User: The target is a transcriptional repressor from a Deltaproteobacteria bacterium.

Target sequence: MKAAHPETPRSSSARRTRQLDATYDVVQAAHDHPAAEQVHERVRRRLRRVSLGTVYRNLQKLAAEGRIRIVELGPRRTRFDGRLDEHEHFMCDACGSISDLPTNAGNLAGAAHLRRAGFGIDRHTLTFFGLCPACRRAHE

Starting minibinder sequence: EIDDAFLAGLSRENRIFLEAFYSFRRLFRKTKDPELRQQIREEAKEFKEEMKKDPEKQAVYAEIKKAQ

This is the structural model for those sequences.
Amino acid sequence: MKAAHPETPRSSSARRTRQLDATYDVVQAAHDHPAAEQVHERVRRRLRRVSLGTVYRNLQKLAAEGRIRIVELGPRRTRFDGRLDEHEHFMCDACGSISDLPTNAGNLAGAAHLRRAGFGIDRHTLTFFGLCPACRRAHE
Amino acid sequence: EIDDAFLAGLSRENRIFLEAFYSFRRLFRKTKDPELRQQIREEAKEFKEEMKKDPEKQAVYAEIKKAQ
Repeated sequence: MKAAHPETPRSSSARRTRQLDATYDVVQAAHDHPAAEQVHERVRRRLRRVSLGTVYRNLQKLAAEGRIRIVELGPRRTRFDGRLDEHEHFMCDACGSISDLPTNAGNLAGAAHLRRAGFGIDRHTLTFFGLCPACRRAHE
Repeated sequence: EIDDAFLAGLSRENRIFLEAFYSFRRLFRKTKDPELRQQIREEAKEFKEEMKKDPEKQAVYAEIKKAQ
């Protein structure tokens, strides 16, 4: 069985597809809002030769396509979130940890006020910043 | 370290570009895997060529050089 070809163009496309899908799967499975370095480390567990640059470009591509979210928490604090549904976060300014808040169909007090005033509410976003319990104890 | 005011003034694309550059350097210093080190060298060259095409990326690179 002699292959007449190296299938380089198709092999390159298949590799790019595998790398993009692996990047997506890592972000989807993550609950810790990983940074790109953490995503790269996890993708390498399945695709040993994937480069950090490839992972960065894949993350940007996935976000531009609306398949993941970019969570910007300040300079050098870019994180990635596989959840596309509206939910709330707490970001610790000291350690950079991000906590998901319980998803609620309403910020009920605020939503009730707006509904009484005649507003139709489709979605919201809310992020709190401060010190997580561990960092708060360290600063006490 | 790069000035936080400079970082806040960048577009999202270029903040991520800068973060990627710092990540390359950290990984290069951390790893002993010669294949990964070579990948990082090659990607650094590509980033440098990309910087020549965008004045904002050139400013980012200049800030990186100052921080060294």

Model: All structures and outcomes here come from computation, not from experiment.

User: Predict the direction in which E1M with L36M shifts affinity for the target.

Model: Downward; affinity likely drops. In the parent, the binder's Glu1 only grazes target Arg76, and its Leu36 lies at the fringe of target His40 and Arg44. With both methionines, the binder has no reliable placement. Such faint contacts do not explain the loss, and neither edit can be blamed individually. The starting design remains the parent.

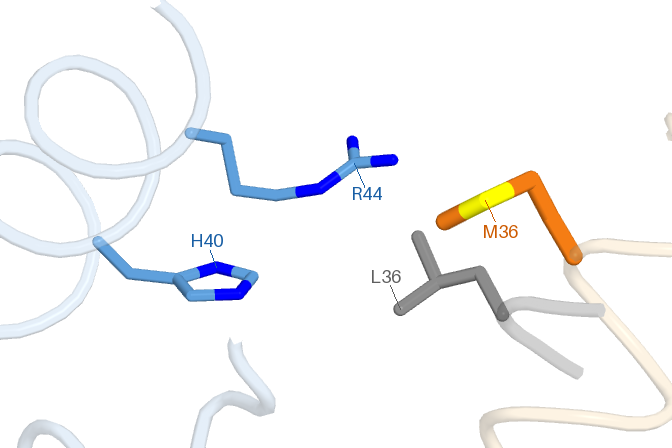
L36M near target His40 and Arg44, with the old side chain gray, the new one orange and target residues blue. Each close-up shows one of several predicted models, with close polar atoms joined by dashes; only those that persist from model to model count as bonds in the text.

User: Will E43R let the binder engage the target more strongly?

Model: No, far less strongly, by prediction. Glu43, on the binder's third helix, hydrogen-bonds to target Ser51 and the backbone of Gly53, and forms a salt bridge with target Arg57. Arginine reverses the charge and cannot accept those hydrogen bonds, which probably explains why no dependable complex emerges. The edit is dropped.

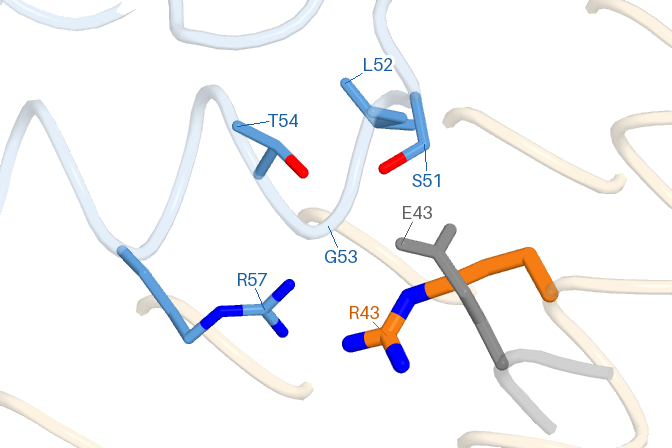
E43R beside target Ser51, Gly53 and Arg57.

User: How's predicted binding affected by E19L?

Model: Very negatively. Glu19, on the binder's second helix, hydrogen-bonds to target Thr78 and the backbone of Arg76, and has a backbone hydrogen bond with target Tyr56. Leucine's side chain offers no polar atoms, a likely reason that the binder's position becomes uncertain. Glu19 stays.

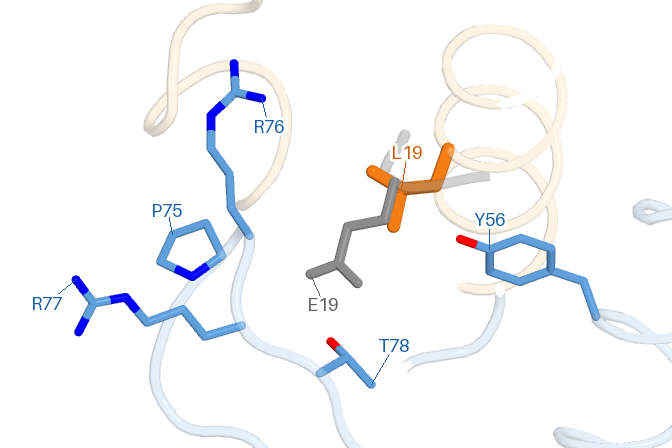
E19L among target Tyr56, Arg76 and Thr78.

User: Which way does R12Q with M51E shift affinity?

Model: Upward; affinity likely rises. The binder's Arg12 lies against target Ile70 and forms a salt bridge with Glu72. Gln12 keeps the Ile70 contact, rests against target Ala63 and hydrogen-bonds to its backbone. On the binder's third helix, Met51 has no steady partner, whereas Glu51 touches and hydrogen-bonds to target Tyr56.

The binder also shifts: its Arg15 settles against target Ile70 and Glu72 and its Ile16 reaches target Phe80, while its Asp4, Leu7 and Glu19 give up contacts with target Arg76. The credit cannot be divided here, and both edits enter the new parent.

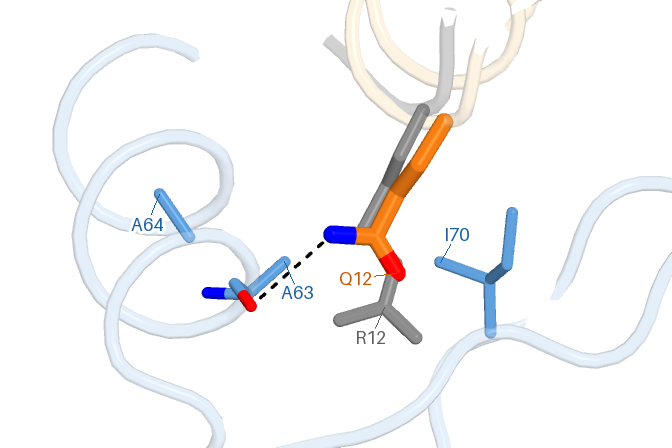
R12Q near target Ala63 and Ile70, with the old binder laid onto the new pose.

User: Will E43N make the binder engage more strongly?

Model: No, it is expected to bind much less strongly. In this parent, the binder's Glu43 sits against target Ser51 and hydrogen-bonds to it and to the Gly53 backbone. Asparagine is polar but shorter and neutral, so it may be unable to keep those bonds. No convincing complex forms, and the parent stands.

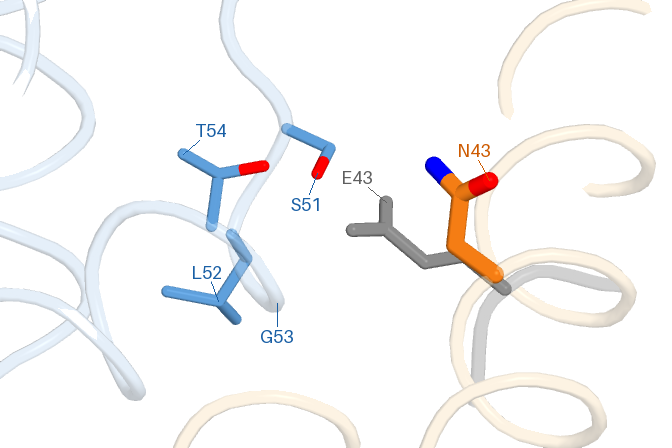
E43N next to target Ser51 and Gly53.

User: What does A20W do to predicted binding?

Model: It weakens it. Ala20, on the binder's second helix, touches target Tyr56, and tryptophan extends to target Leu52 and Gly53 as well. The binder moves, however: its Gln12 trades target Ala63 for Glu72, and its Glu13 loses a backbone hydrogen bond with target Gln60. The large ring may cost more in overall fit than it adds locally. Ala20 is kept.

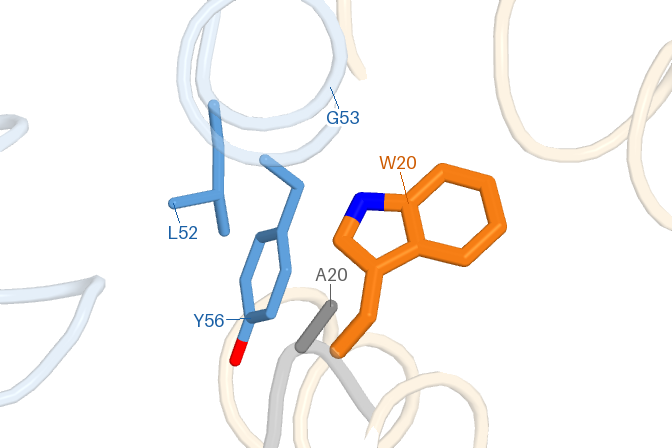
A20W against target Leu52, Gly53 and Tyr56.

User: Predict the direction in which Q12R moves affinity.

Model: Sharply downward; affinity likely falls a long way. Restoring arginine removes the binder glutamine that hydrogen-bonds to the backbone of target Ala63, and the docking becomes unreliable. This variant is the starting design plus M51E, so Glu51 alone does not account for the earlier gain. Gln12 appears necessary alongside it, and stays.

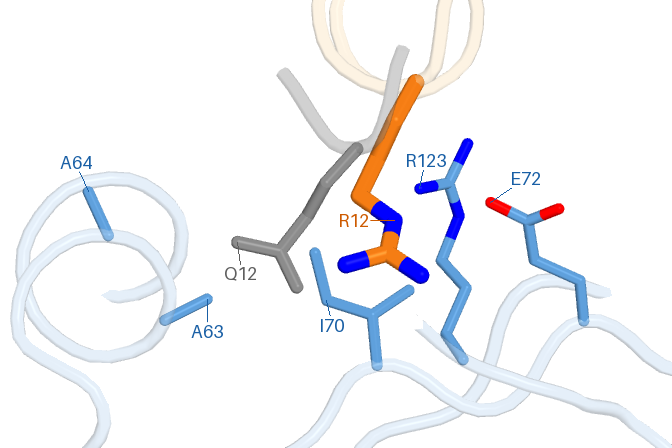
Q12R near target Ala63, Ile70 and Glu72.

User: Will R26Y let the binder hold the target more strongly?

Model: No, the predicted hold is far weaker. Arg26, on the binder's second helix, lies against target Glu37 and forms a salt bridge with it. Tyrosine cannot supply the positive charge, which plausibly explains why the binder finds no trustworthy position. The edit is discarded.

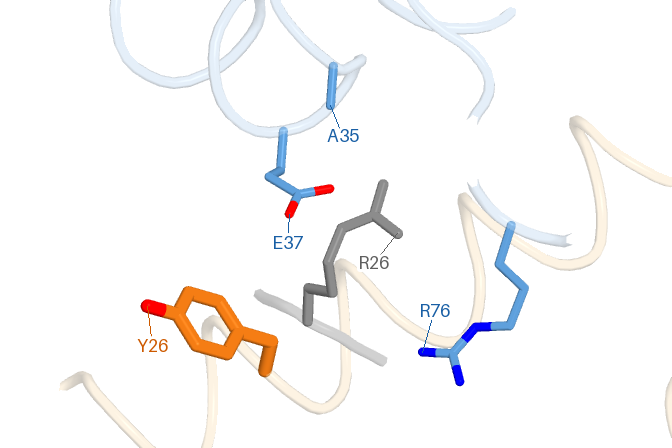
R26Y beside target Ala35, Glu37 and Arg76.

User: How's binding affected by E43D?

Model: Very negatively, in the prediction. Aspartate keeps the charge of the binder's Glu43 but is one carbon shorter, and the complex is no longer well defined. Together with the arginine and asparagine results, this suggests that bonding to target Ser51 and Gly53 takes both an acceptor group and glutamate's reach. Glu43 remains.

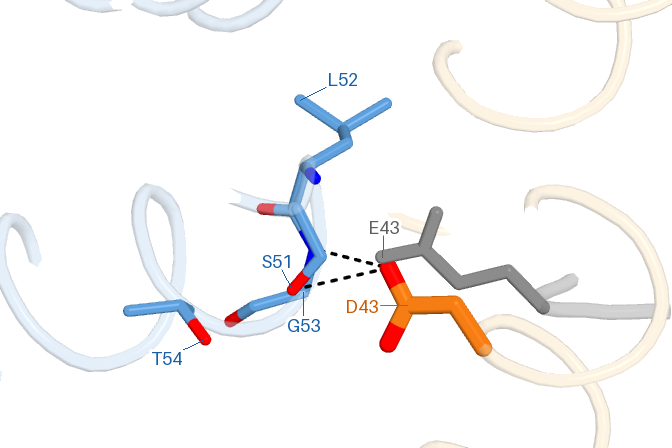
E43D near target Ser51 and Gly53.

User: In which direction does Q12I shift affinity?

Model: Downward; affinity likely drops steeply. Isoleucine might seem suited to target Ala63 and Ile70, but it cannot replace the hydrogen bond from the binder's Gln12 to the Ala63 backbone. No clear binding mode survives, so a hydrophobic side chain seems insufficient here. The parent is unchanged.

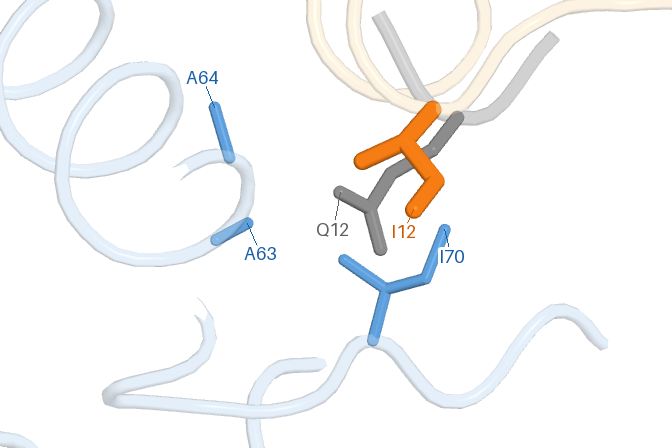
Q12I beside target Ala63, Ala64 and Ile70.

User: Will I16V let the binder engage more strongly?

Model: No, much less strongly, as modelled. Ile16, on the binder's second helix, nestles among target Tyr56, Gln60, Ile70 and Phe80. Valine is just one carbon smaller, yet the binder cannot be placed with confidence. This largely hydrophobic patch probably needs to be filled completely, and Ile16 is retained.

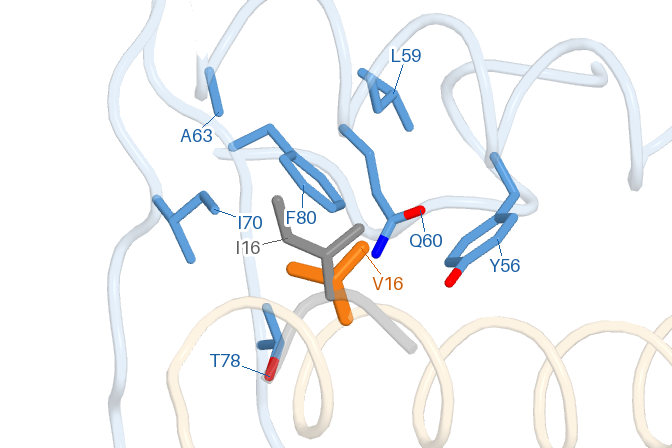
I16V among target Tyr56, Gln60, Ile70 and Phe80.

User: How's predicted binding affected by A20V?

Model: It isn't, really. Valine keeps the contact that the binder's Ala20 makes with target Tyr56 and adds target Leu52. As the binder shifts, its Gln12 swaps target Ala63 for Glu72 and its Ile16 gains target Thr78, while its Leu7 leaves target Pro75. Gains and losses seem to cancel. The site apparently tolerates modest growth, though not tryptophan, and the parent keeps alanine.

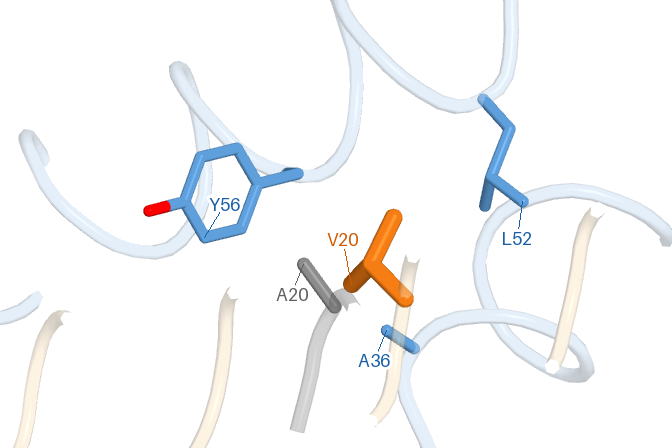
A20V near target Ala36, Leu52 and Tyr56.

User: Predict how E19Q with K57F shifts affinity.

Model: Downward; affinity likely drops by a wide margin. The binder's Glu19 now hydrogen-bonds to the backbone of target Ala36 and touches Ala36, Thr78 and Phe80. Lys57, on the binder's fourth helix, only brushes target Tyr56 and Gln60. Glutamine would remove a like-charge approach to target Glu37, yet the pair yields no credible complex. Either edit could be responsible, and neither is kept.

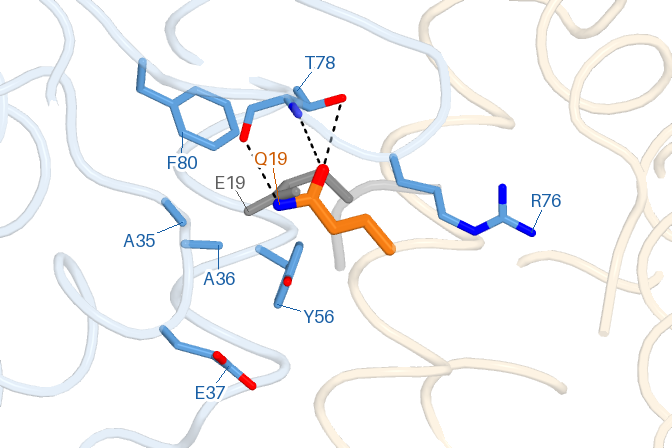
E19Q among target Ala36, Glu37, Thr78 and Phe80.

User: Will Q12Y make the binder engage the target more strongly?

Model: No, far less strongly, according to the prediction. Tyrosine puts a rigid ring where the binder's Gln12 meets target Ala63 and Ile70, and the binding geometry becomes uncertain. Arginine, isoleucine and tyrosine all fare badly in this parent, suggesting that glutamine's size and neutral amide matter together. Gln12 stays.

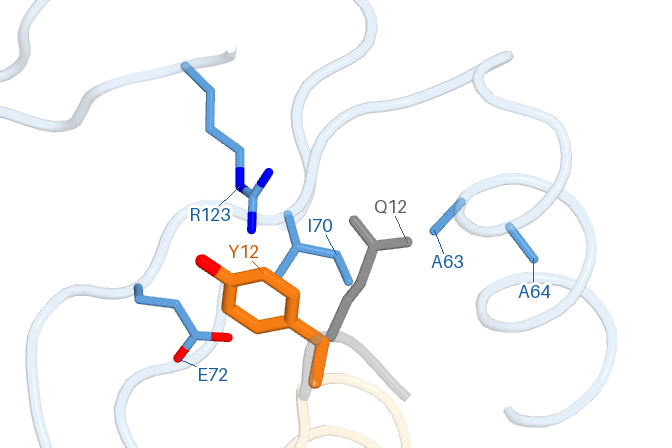
Q12Y near target Ala63, Ile70 and Glu72.

User: How's binding affected by F17L?

Model: Very negatively, in the model. Phe17, on the binder's second helix, touches target Tyr56, and so does leucine, but the binder's Glu51 loses its hydrogen bond to that tyrosine. The aromatic ring may help organize this site, though the contacts only partly explain so large a drop. Phe17 is kept.

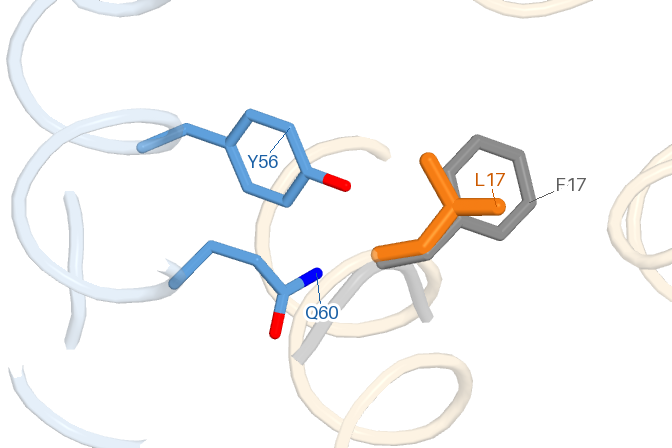
F17L beside target Tyr56 and Gln60.

User: Which way does E19S with K30E move affinity?

Model: Downward; a large drop is likely. Serine is probably too short to preserve the contacts of the binder's Glu19 with target Ala36, Thr78 and Phe80. Farther along that helix, the binder's Lys30 forms a salt bridge with target Glu41, and glutamate would set like charges together. The complex is left unresolved, the two effects cannot be separated, and both edits are dropped.

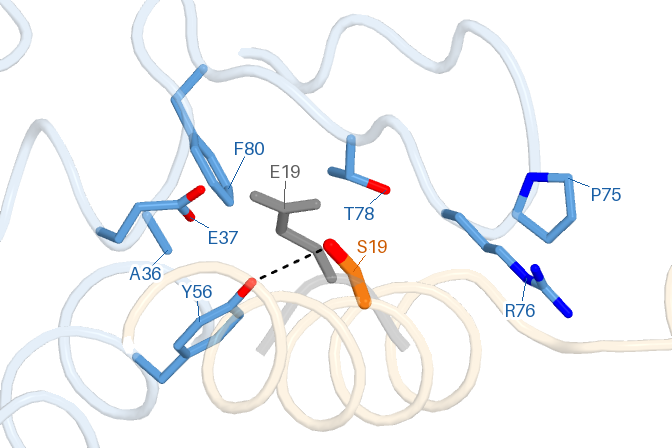
E19S near target Ala36, Thr78 and Phe80.

User: Will F47Y let the binder engage the target more strongly?

Model: Yes, more strongly, by prediction. Phe47, on the binder's third helix, touches target Tyr56, while tyrosine also reaches target Gly53 and Arg57. The binder shifts, with its Gln12 hydrogen-bonding to target Glu72 instead of Ala63, its Ile16 gaining target Thr78 and its Leu7 leaving target Pro75. A similar shift accompanies A20V without benefit, so the ring's broader contact is the likelier cause. F47Y joins the parent.

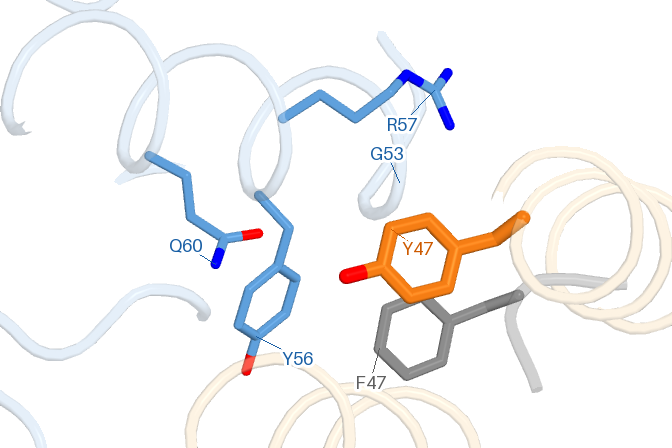
F47Y against target Gly53, Tyr56 and Arg57.

User: How's predicted binding affected by I64L?

Model: Positively. Position 64 lies on the binder's fourth helix, and neither isoleucine nor leucine makes steady contact with the target. The binder's Glu19 even loses hydrogen bonds to the backbone of target Arg76 and Arg77, so the contacts do not explain the gain. Leucine may suit the helix or the binder's own packing better, but that is conjecture. I64L is carried forward.

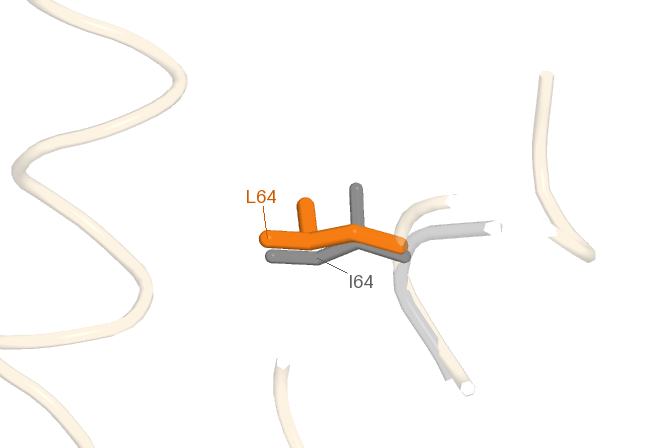
I64L, with no target residue close enough to be drawn.

User: Predict the direction in which F24Q shifts affinity.

Model: Downward; affinity likely drops heavily. Phe24, on the binder's second helix, covers target Leu52 and Gly53. Polar, flexible glutamine is presumably a poor substitute for a flat hydrophobic ring on that surface, and no reliable arrangement remains. The parent keeps Phe24.

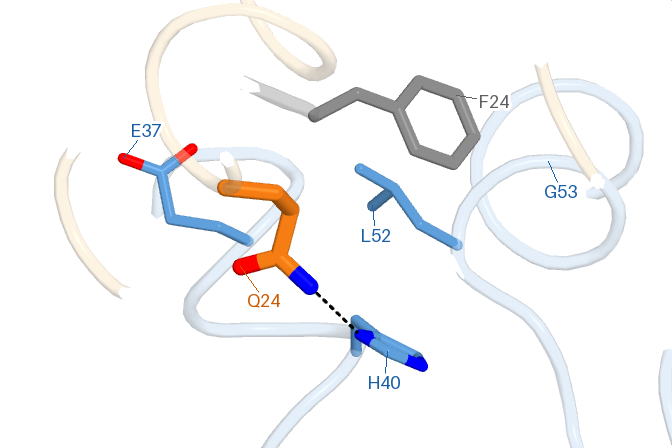
F24Q near target Leu52 and Gly53.

User: Which design is best overall?

Model: The one carrying R12Q, F47Y, M51E and I64L. It is predicted to bind far better than the starting design, with a confidently modelled interface.

Final sequence: EIDDAFLAGLSQENRIFLEAFYSFRRLFRKTKDPELRQQIREEAKEYKEEEKKDPEKQAVYAELKKAQ

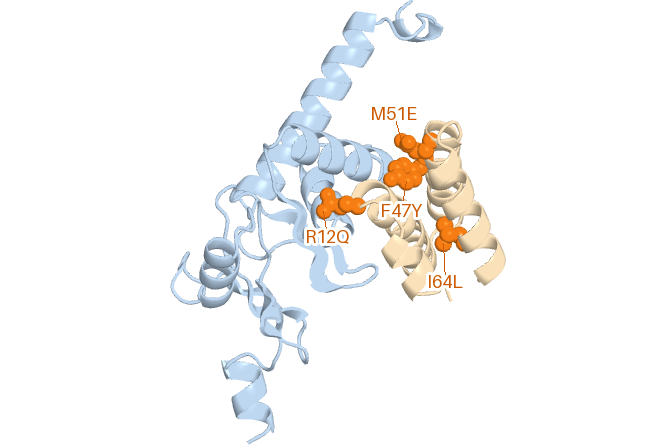
The whole final complex, with the target pale blue, the binder pale orange and the side chains that differ from the start as orange spheres.

User: What does this target want from a binder?

Model: The predictions favor a binder whose second helix carries most of the interface, supported by the third. At the center, binder Ile16 fills the patch around target Tyr56, Gln60 and Ile70, and position 20 suits a small residue such as alanine or valine. Aromatic rings are favored at binder positions 17, 24 and 47, with Phe24 over target Leu52 and Gly53, and Tyr47 across target Gly53, Tyr56 and Arg57.

Around that center, the predictions favor specific polar side chains on the binder: Gln12 by target Ile70 and Glu72, Glu19 bonding to target Thr78, Arg26 paired with target Glu37, and Glu43 against target Ser51. Binder Arg15 and Glu50 add salt bridges to target Glu72 and Arg57, respectively, though neither is tested by an edit. Leucine is favored at binder position 64 for unclear reasons, while Glu51 helps only as part of a pair and has no steady target contact in the final model.

On the binder, the predictions argue against shortening Ile16 or Glu43, putting a bulky ring at position 20, removing the rings at 17 or 24, and giving up the amide at 12 or the charges at 19, 26 and 43.